Q: A cysteine in an arginine-rich loop is the most distinctive residue at this site. What is the target, and what is the binder?

A: The target is a bacterial arsenate reductase, and that cysteine is the enzyme's catalytic residue. The binder is an antibody Fv, a heavy and a light variable domain.

Target sequence: MTDLTLYHNPRCSKSRGALELLEARGLTPTVVRYLETPPDAAQLERLLGKLGITARQLLRTGEDEYTSLNLADESLSQAQLIAAIAAHPKLMERPILETADKAVIGRPPEKILEILP

Starting binder, heavy then light: VH: DVQLQESGPSLVKPSQTLSLTCSVTGDSITIDDWSWIRKFPGNRLEYMGYVDYDGDTLYNPSLKSRISITRDTSKNQYYLDLNSVTTEDTATYYCANDLLDYWGQGTLVTVSA VL: DIVLTQSPATLSVTPGNSVSLSCRASQSIGLYFHWYQQKSHESPRLLIKAADLRMSGIPSRFSGSGSGTDFTLSINSVETEDFGMYFCQQNKNNPYTFGGGTKLEIK

Folding the sequences together gives this model.
């Protein structure tokens, strides 16, 4: 059984596009509306491991919180950035498709097709 | 529903800067990435580039020295500036979202002396 | 750059007949491939994304197939409203590119 989780923002066209691609293939992912049900720090660490990227690479640098929390500061640790994302989920890039052992940021949305069985 | 509308001059002289505005209504431009595409006489389409949520850009390398795409979130608008135009830049210019499923009506810009 | 070659350049068809439009990529682009229609005096309209996913509101007579380098748009029982230009497009690599187009016209 392949469990799929989609980290989703329905106001984002790429996030809607990713969901549409899954539904067209007859797949029903667990949809996490991460702005309402934010992943905690431990979940983010696991997700980053599957993505193969740093927390800094997950950050949306255009958010007000990026500036107000001074996240451009290169001396901030991975743990500090993860904590910032957990506290301010708007900072997290979307959409993200997660499987048991892989994850990908769906930008463009077609990228999610690369990790499907 | 998202709607896009191009505006700007229809005639630009060679060597000047072509400047266009895309006005977006129906949603905030902060939740998507935004593109410019042009269609030359003879029906050839060229993807010019986009500006993303963070204000970062991706430009067609053939235009990189001349193109600038910017946005103003307070006006819900994004912009195309194309420097040093020639008659070969005569085209219909479209704004569109990044996934190209919402398009403006297009605006013809003629580059002529 | 990834070159998309569309064929034929012009396709003349009597309404009610079926047609296929071809697009070939100069290198594999997987499913990063899309079809657009542009009717006279209109903006382009996305028909098919990811090679075979028909967009909402697009009639079922339109279908797409292919992956990698060879892609086909099929139109069963062409209607008069279908005449116009058809473009393919890839978003695998920058610069994103379009094909040269196929003009679908009445025979």
């Amino acid at each position: 059984m392949t469990d799929l989780t989609l980290y989703h923002n329905p106001r984002c066209s790429k996030s809607r596009g990713a969901l549409e691609l899954l539904e067209a293939r007859g797949l029903t992912p667990t949809v996490v509306r991460y702005l309402e049900t934010p992943p905690d720090a431990a979940q983010l660490e696991r997700l980053l491991g599957k993505l193969g990227i740093t927390a800094r690479q997950l950050l949306r640098t255009g958010e007000d919180e990026y500036t107000s929390l001074n996240l451009a500061d290169e001396s901030l640790s991975q743990a500090q950035l993860i904590a910032a994302i957990a506290a301010h989920p708007k900072l997290m890039e979307r959409p993200i498709l997660e499987t048991a052992d892989k994850a990908v940021i769906g930008r463009p949305p077609e990228k999610i097709l690369e990790i499907l069985p | 529903d998202v709607q896009l509308q191009e505006s700007g001059p229809s005639l630009v002289k060679p060597s000047q800067t072509l400047s266009l505005t895309c006005s977006v209504t129906g949603d905030s431009i902060t939740i998507d990435d935004w593109s410019w595409i042009r269609k030359f006489p003879g029906n050839r389409l060229e993807y010019m580039g986009y500006v993303d949520y963070d204000g970062d850009t991706l430009y067609n390398p053939s235009l990189k020295s001349r193109i600038s795409i910017t946005r103003d979130t307070s006006k819900n608008q994004y912009y195309l500036d194309l420097n040093s135009v020639t008659t070969e830049d005569t085209a219909t210019y479209y704004c569109a979202n990044d996934l190209l499923d919402y398009w403006g009506q297009g605006t013809l810009v003629t580059v002529s002396a | 750059d990834i070159v998309l070659t569309q064929s034929p350049a012009t396709l003349s068809v009597t309404p009610g007949n079926s047609v296929s439009l071809s697009c070939r990529a100069s290198q594999s682009i997987g499913l990063y491939f899309h079809w657009y229609q542009q009717k006279s005096h209109e903006s382009p309209r996305l028909l098919i994304k990811a090679a075979d996913l028909r967009m909402s509101g697009i009639p079922s007579r339109f279908s797409g197939s292919g992956s990698g380098t060879d892609f086909t748009l099929s139109i069963n029982s062409v209607e008069t409203e279908d005449f116009g230009m058809y473009f393919c497009q890839q978003n695998k690599n920058n610069p994103y590119t379009f094909g040269g187009g196929t003009k679908l016209e009445i025979k």

The cysteine is Cys12. Near it lie positive side chains (Arg11, Lys14, Arg60, Arg94, Arg107), while Glu20, Glu110 and Glu114 supply negative charge. Residues prefixed H: or L: belong to the binder, and unprefixed ones to the target. Numbering runs sequentially along each chain, not by an antibody scheme. Structures and binding outcomes alike are computed here; none has been measured.

Q: The first step is H:D32W, in CDR-H1. H:Asp32 hydrogen-bonds to Ser13 and forms a salt bridge with Lys14. What happens with tryptophan there?

A: Computed binding stays about level, so the template is unchanged. H:Trp32 gives up both polar contacts and packs against Ser13 and Arg16 instead. Its broad ring may make up for the lost charge.

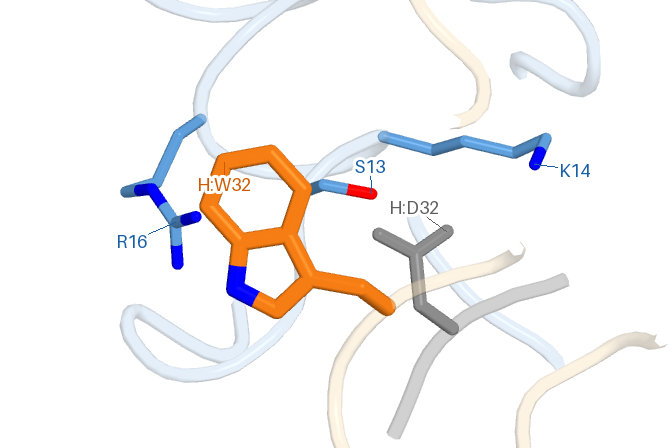
H:D32W beside target residues Ser13, Lys14 and Arg16, with the old side chain in gray, the new one in orange and the target in blue. Here and below, any dashes link polar atoms that lie close in one sampled model; a bond that most other predictions lack is treated as absent in the text.

Q: Next door is H:D33W. H:Asp33 forms salt bridges with both Lys14 and Arg107. Does tryptophan serve here?

A: Computed binding goes down, and the template keeps its aspartate. H:Trp33 still packs on Lys14 and Arg107, but a neutral ring cannot answer their positive charges, which is the likely cost. A new salt bridge elsewhere, from L:Lys92 to Glu114, does not rescue the prediction.

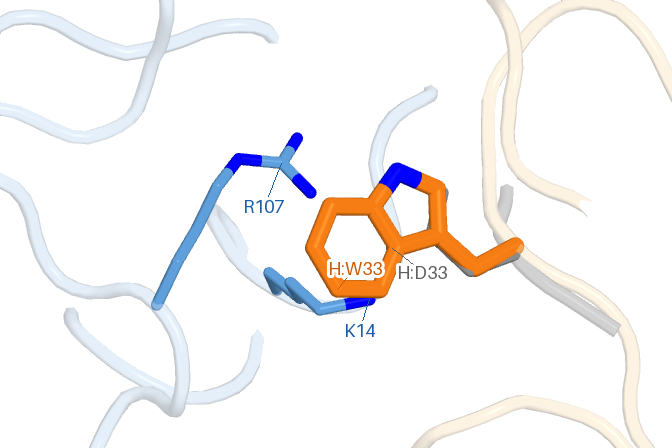
H:D33W beside target residues Lys14 and Arg107.

Q: The third step is H:D27G, at the start of CDR-H1. H:Asp27 has a salt bridge with Arg11, and glycine removes the whole side chain. What does that do?

A: Hardly anything to computed binding, and the template stands. H:Gly27 has no lasting contact with the target, so the Arg11 salt bridge is gone. That suggests the bridge adds little to the prediction.

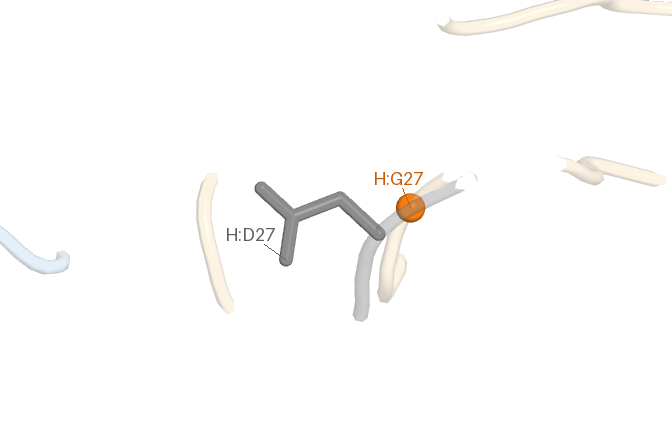
H:D27G, with the old binder laid onto the new pose and no target residue close enough to be drawn.

Q: In CDR-H2, H:Tyr53 packs on Arg60 and Glu63 and hydrogen-bonds to Glu63. The mutation is H:Y53K. How does lysine fare?

A: It roughly matches tyrosine in computed binding, so the template does not change. H:Lys53 gains a salt bridge with Glu93 but sits close to Arg60 and Arg107, which carry the same charge. Attraction and repulsion may nearly cancel.

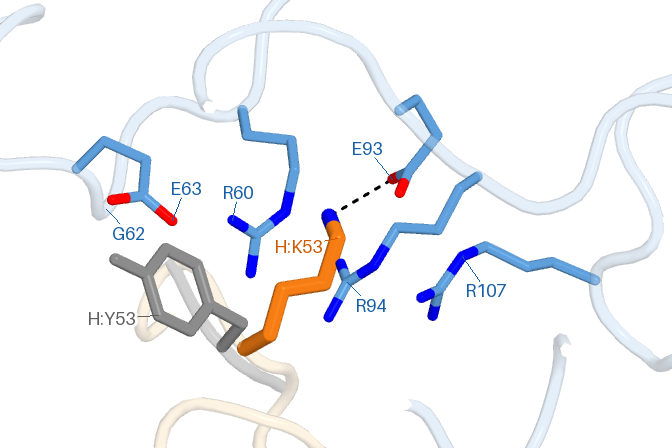
H:Y53K beside target residues Arg60, Gly62, Glu63, Glu93, Arg94 and Arg107.

Q: One residue along is H:D54S. H:Asp54 packs on Arg60, Thr61 and Gly62, and also hydrogen-bonds to Thr61 and to the backbone of Thr61 and Gly62. What remains with serine?

A: Only packing on Gly62, yet computed binding is about the same and the template is kept. The light chain picks up contacts with Lys111 and Glu114, but whether they compensate is unclear. The contacts alone do not explain why so much can be lost at so little predicted cost.

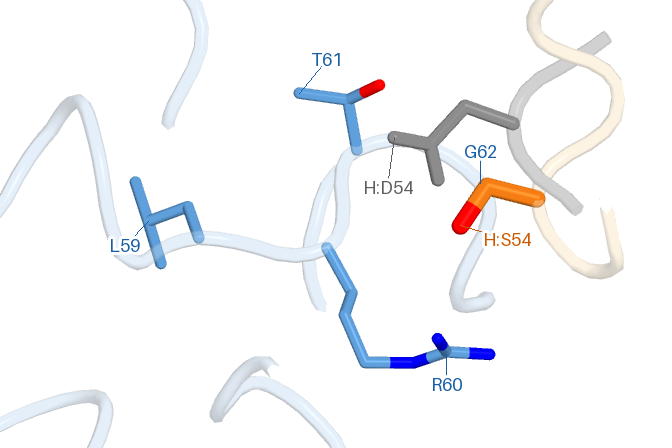
H:D54S beside target residues Leu59, Arg60, Thr61 and Gly62.

Q: Now the light chain, with L:N91F in CDR-L3. L:Asn91 makes only marginal contact with Pro108 and Glu110. Does a large aromatic ring change that?

A: Computed binding goes down, and asparagine stays in the template. L:Phe91 does pack on both residues, so more contact is not enough by itself. A nonpolar ring is perhaps a poor partner for the charged Glu110.

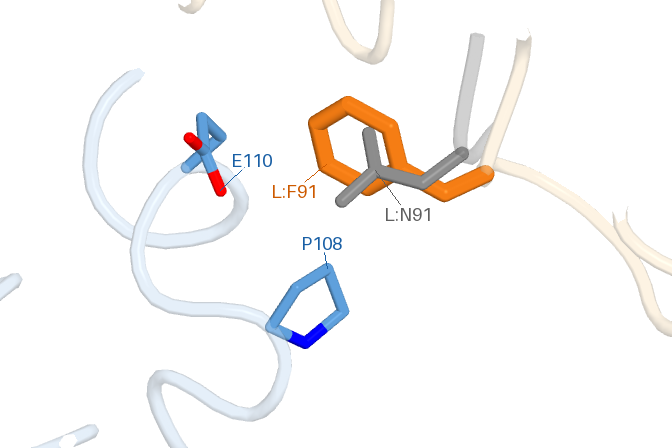
L:N91F beside target residues Pro108 and Glu110.

Q: In CDR-H3, the mutation is H:N97Y. H:Asn97 only grazes Ser13. Can tyrosine reach further?

A: It only grazes Arg16, and computed binding falls. The template keeps asparagine. Nearby, H:Leu99 loses its packing on Ser13 and Lys14, so the bulkier side chain may be disturbing the rest of the loop.

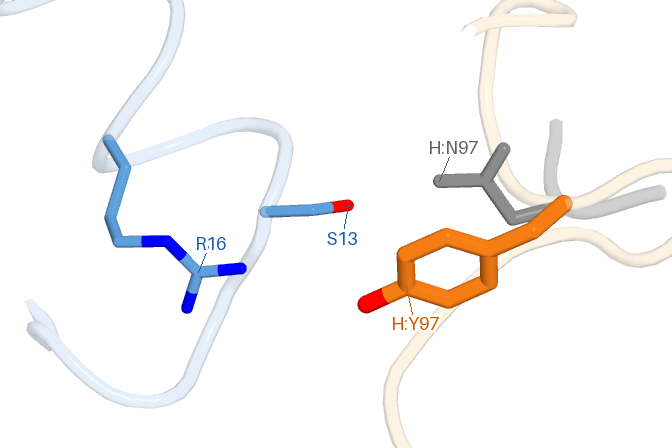
H:N97Y beside target residues Ser13 and Arg16.

Q: L:K49L is a framework mutation. L:Lys49 packs on Glu20 and Leu21 and forms a salt bridge with Glu20. What does leucine do?

A: Computed binding drops sharply, and the template keeps its lysine. L:Leu49 still packs on Leu21 but has no charge to offer Glu20. The missing salt bridge is the likeliest reason, although H:Leu99 also loses contacts in this model.

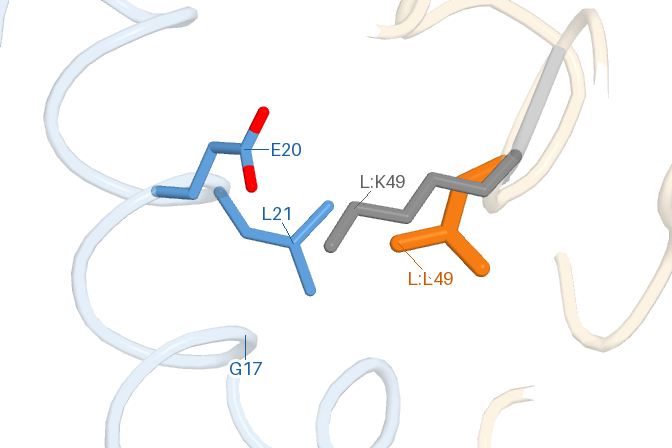
L:K49L beside target residues Gly17, Glu20 and Leu21.

Q: The ninth step returns to CDR-H1 with H:D32G. In the template, H:Asp32 still has its hydrogen bond to Ser13 and its salt bridge with Lys14. What if the side chain is simply removed?

A: Computed binding goes down, so aspartate remains. H:Gly32 comes only marginally near Arg11, Ser13 and Arg16. Tryptophan held level here, which suggests that the position needs a side chain able to engage the target, by charge or by packing.

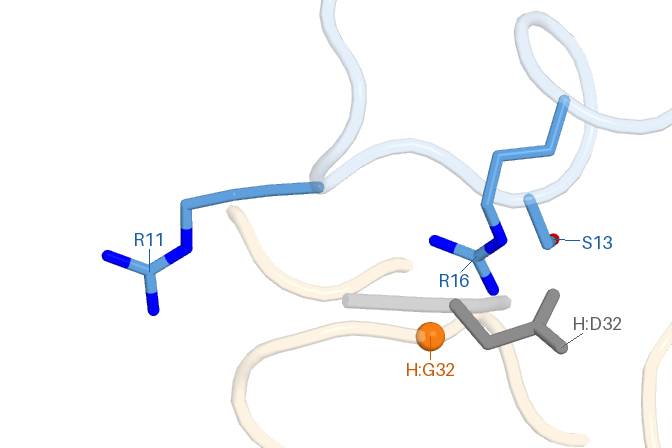
H:D32G, with the old binder laid onto the new pose, beside target residues Arg11, Ser13 and Arg16.

Q: L:H34Y is in CDR-L1, where L:His34 packs on Glu110. Is tyrosine an even trade?

A: Not in the prediction: computed binding declines and histidine stays. Yet L:Tyr34 keeps the packing on Glu110 and adds a hydrogen bond to it. The contacts therefore give no explanation for the loss.

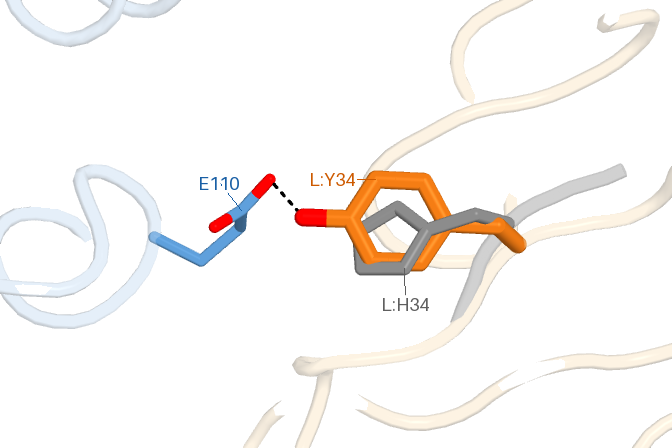
L:H34Y beside target residue Glu110.

Q: Back at position 53 of the heavy chain, the mutation is H:Y53H. The template's tyrosine packs on Arg60 and Glu63, with a hydrogen bond to Glu63. How does histidine compare?

A: Computed binding goes up, and H:His53 enters the template. It hydrogen-bonds to Arg60, Glu93, Arg94 and Arg107 while packing on Arg60. Histidine is polar without lysine's full, fixed positive charge, which may suit a spot where arginines and a glutamate meet.

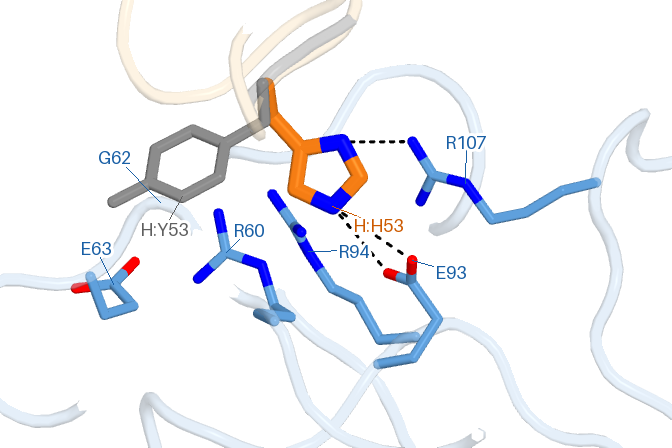
H:Y53H beside target residues Arg60, Gly62, Glu63, Glu93, Arg94 and Arg107.

Q: On that template comes H:L99Y, in CDR-H3. H:Leu99 packs on Ser13, Lys14 and Pro109. What does tyrosine bring?

A: Another rise in computed binding, so H:Tyr99 joins H:His53 in the template. It packs on Gly17, Pro109 and Glu110 and hydrogen-bonds to Glu110. Leucine has no polar group to do that, a probable part of the gain. H:Asn97 also gains a hydrogen bond to Ser13.

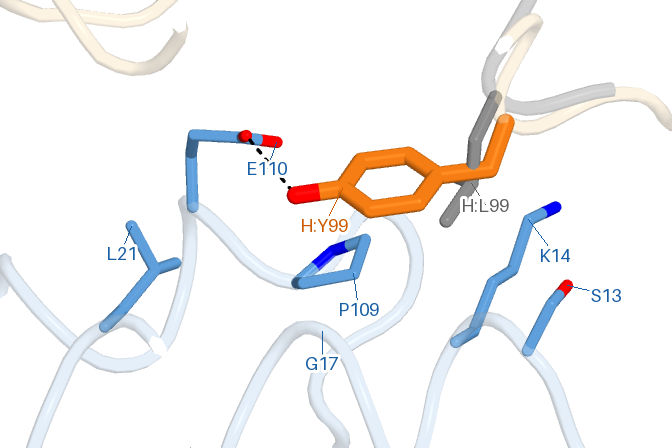
H:L99Y beside target residues Ser13, Lys14, Gly17, Leu21, Pro109 and Glu110.

Q: L:N93Q is in CDR-L3, where L:Asn93 has no lasting contact with the target. Does a longer side chain find one?

A: No, and computed binding is essentially unchanged, as is the template. L:Lys49 gains packing on Leu21, with no clear benefit. A small change at a residue that does not touch the target would be expected to matter little.

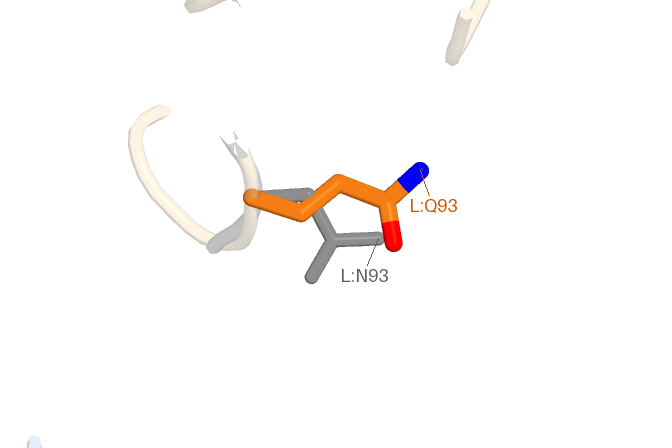
L:N93Q, with no target residue close enough to be drawn.

Q: Its neighbor gives L:N94H. L:Asn94 also lacks lasting contact with the target. What does histidine do?

A: Computed binding improves, and L:His94 is carried forward with H:His53 and H:Tyr99. Still, the new side chain makes no steady contact. L:Lys49 again packs on Leu21, but that also happens with L:N93Q, which brings no gain. The contacts leave this improvement unexplained.

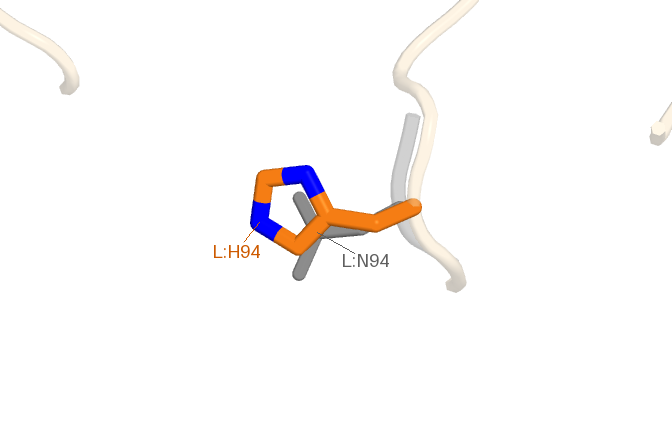
L:N94H, with no target residue close enough to be drawn.

Q: Position 99 of the heavy chain comes up again, with H:Y99W. In the current template, H:Tyr99 packs on Lys14, Gly17, Pro109 and Glu110 and hydrogen-bonds to Glu110. Can tryptophan replace it?

A: Computed binding falls steeply, and tyrosine stays. H:Trp99 packs on Gly17, Leu21, Pro109 and Glu110, but its hydrogen bond to Glu110 is gone. In the light chain, L:Lys49 swaps its salt bridge with Glu20 for one with Glu110, and L:Leu31 loses Leu113. The larger ring may be upsetting that side of the interface.

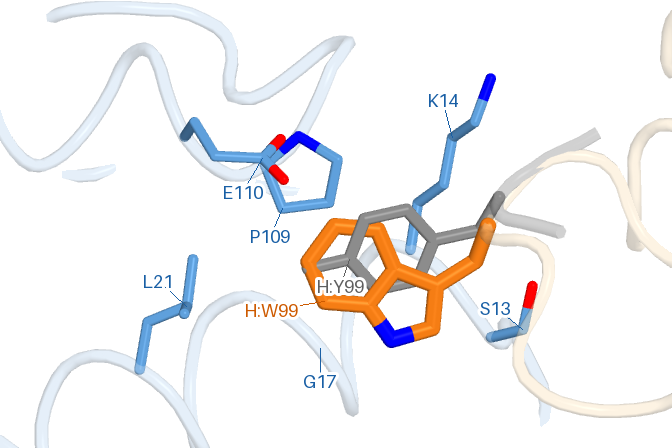
H:Y99W beside target residues Ser13, Lys14, Gly17, Leu21, Pro109 and Glu110.

Q: Which design finishes best?

A: The template carrying H:Y53H, H:L99Y and L:N94H, whose computed binding is far above the starting design's.

Final binder, heavy then light: VH: DVQLQESGPSLVKPSQTLSLTCSVTGDSITIDDWSWIRKFPGNRLEYMGYVDHDGDTLYNPSLKSRISITRDTSKNQYYLDLNSVTTEDTATYYCANDYLDYWGQGTLVTVSA VL: DIVLTQSPATLSVTPGNSVSLSCRASQSIGLYFHWYQQKSHESPRLLIKAADLRMSGIPSRFSGSGSGTDFTLSINSVETEDFGMYFCQQNKNHPYTFGGGTKLEIK

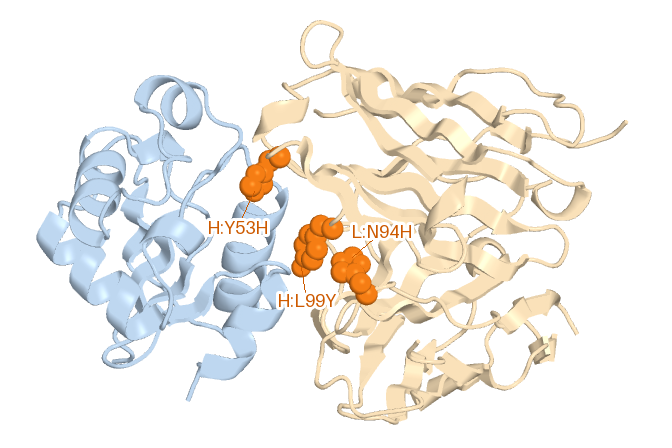
The whole final complex, with the target in pale blue, the binder in pale orange and the side chains that differ from the start as orange spheres.

Q: What, then, does this target want from a binder?

A: The predictions favor matching its charges. Toward Lys14 and Arg107, keep an acid at H:33, where tryptophan does worse. At H:32, aspartate and tryptophan rank alike, but glycine does not hold up. H:Asp27 and H:Asp54 make polar contacts too, yet each tolerates the one replacement tried.

At H:53, among Arg60, Glu93, Arg94 and Arg107, histidine is favored over tyrosine and lysine. At H:99, near Pro109 and Glu110, the prediction prefers tyrosine, an aromatic that can also hydrogen-bond; leucine is weaker and tryptophan much weaker. At L:49, a positive side chain facing Glu20 looks important, and leucine is the change to avoid.

Bulk is no safe substitute for fit: the aromatic replacements at H:97, L:91 and L:34 all lower computed binding, the last for no visible reason. Histidine at L:94 is favored, but its benefit remains unexplained, so it is a weaker guide for other designs.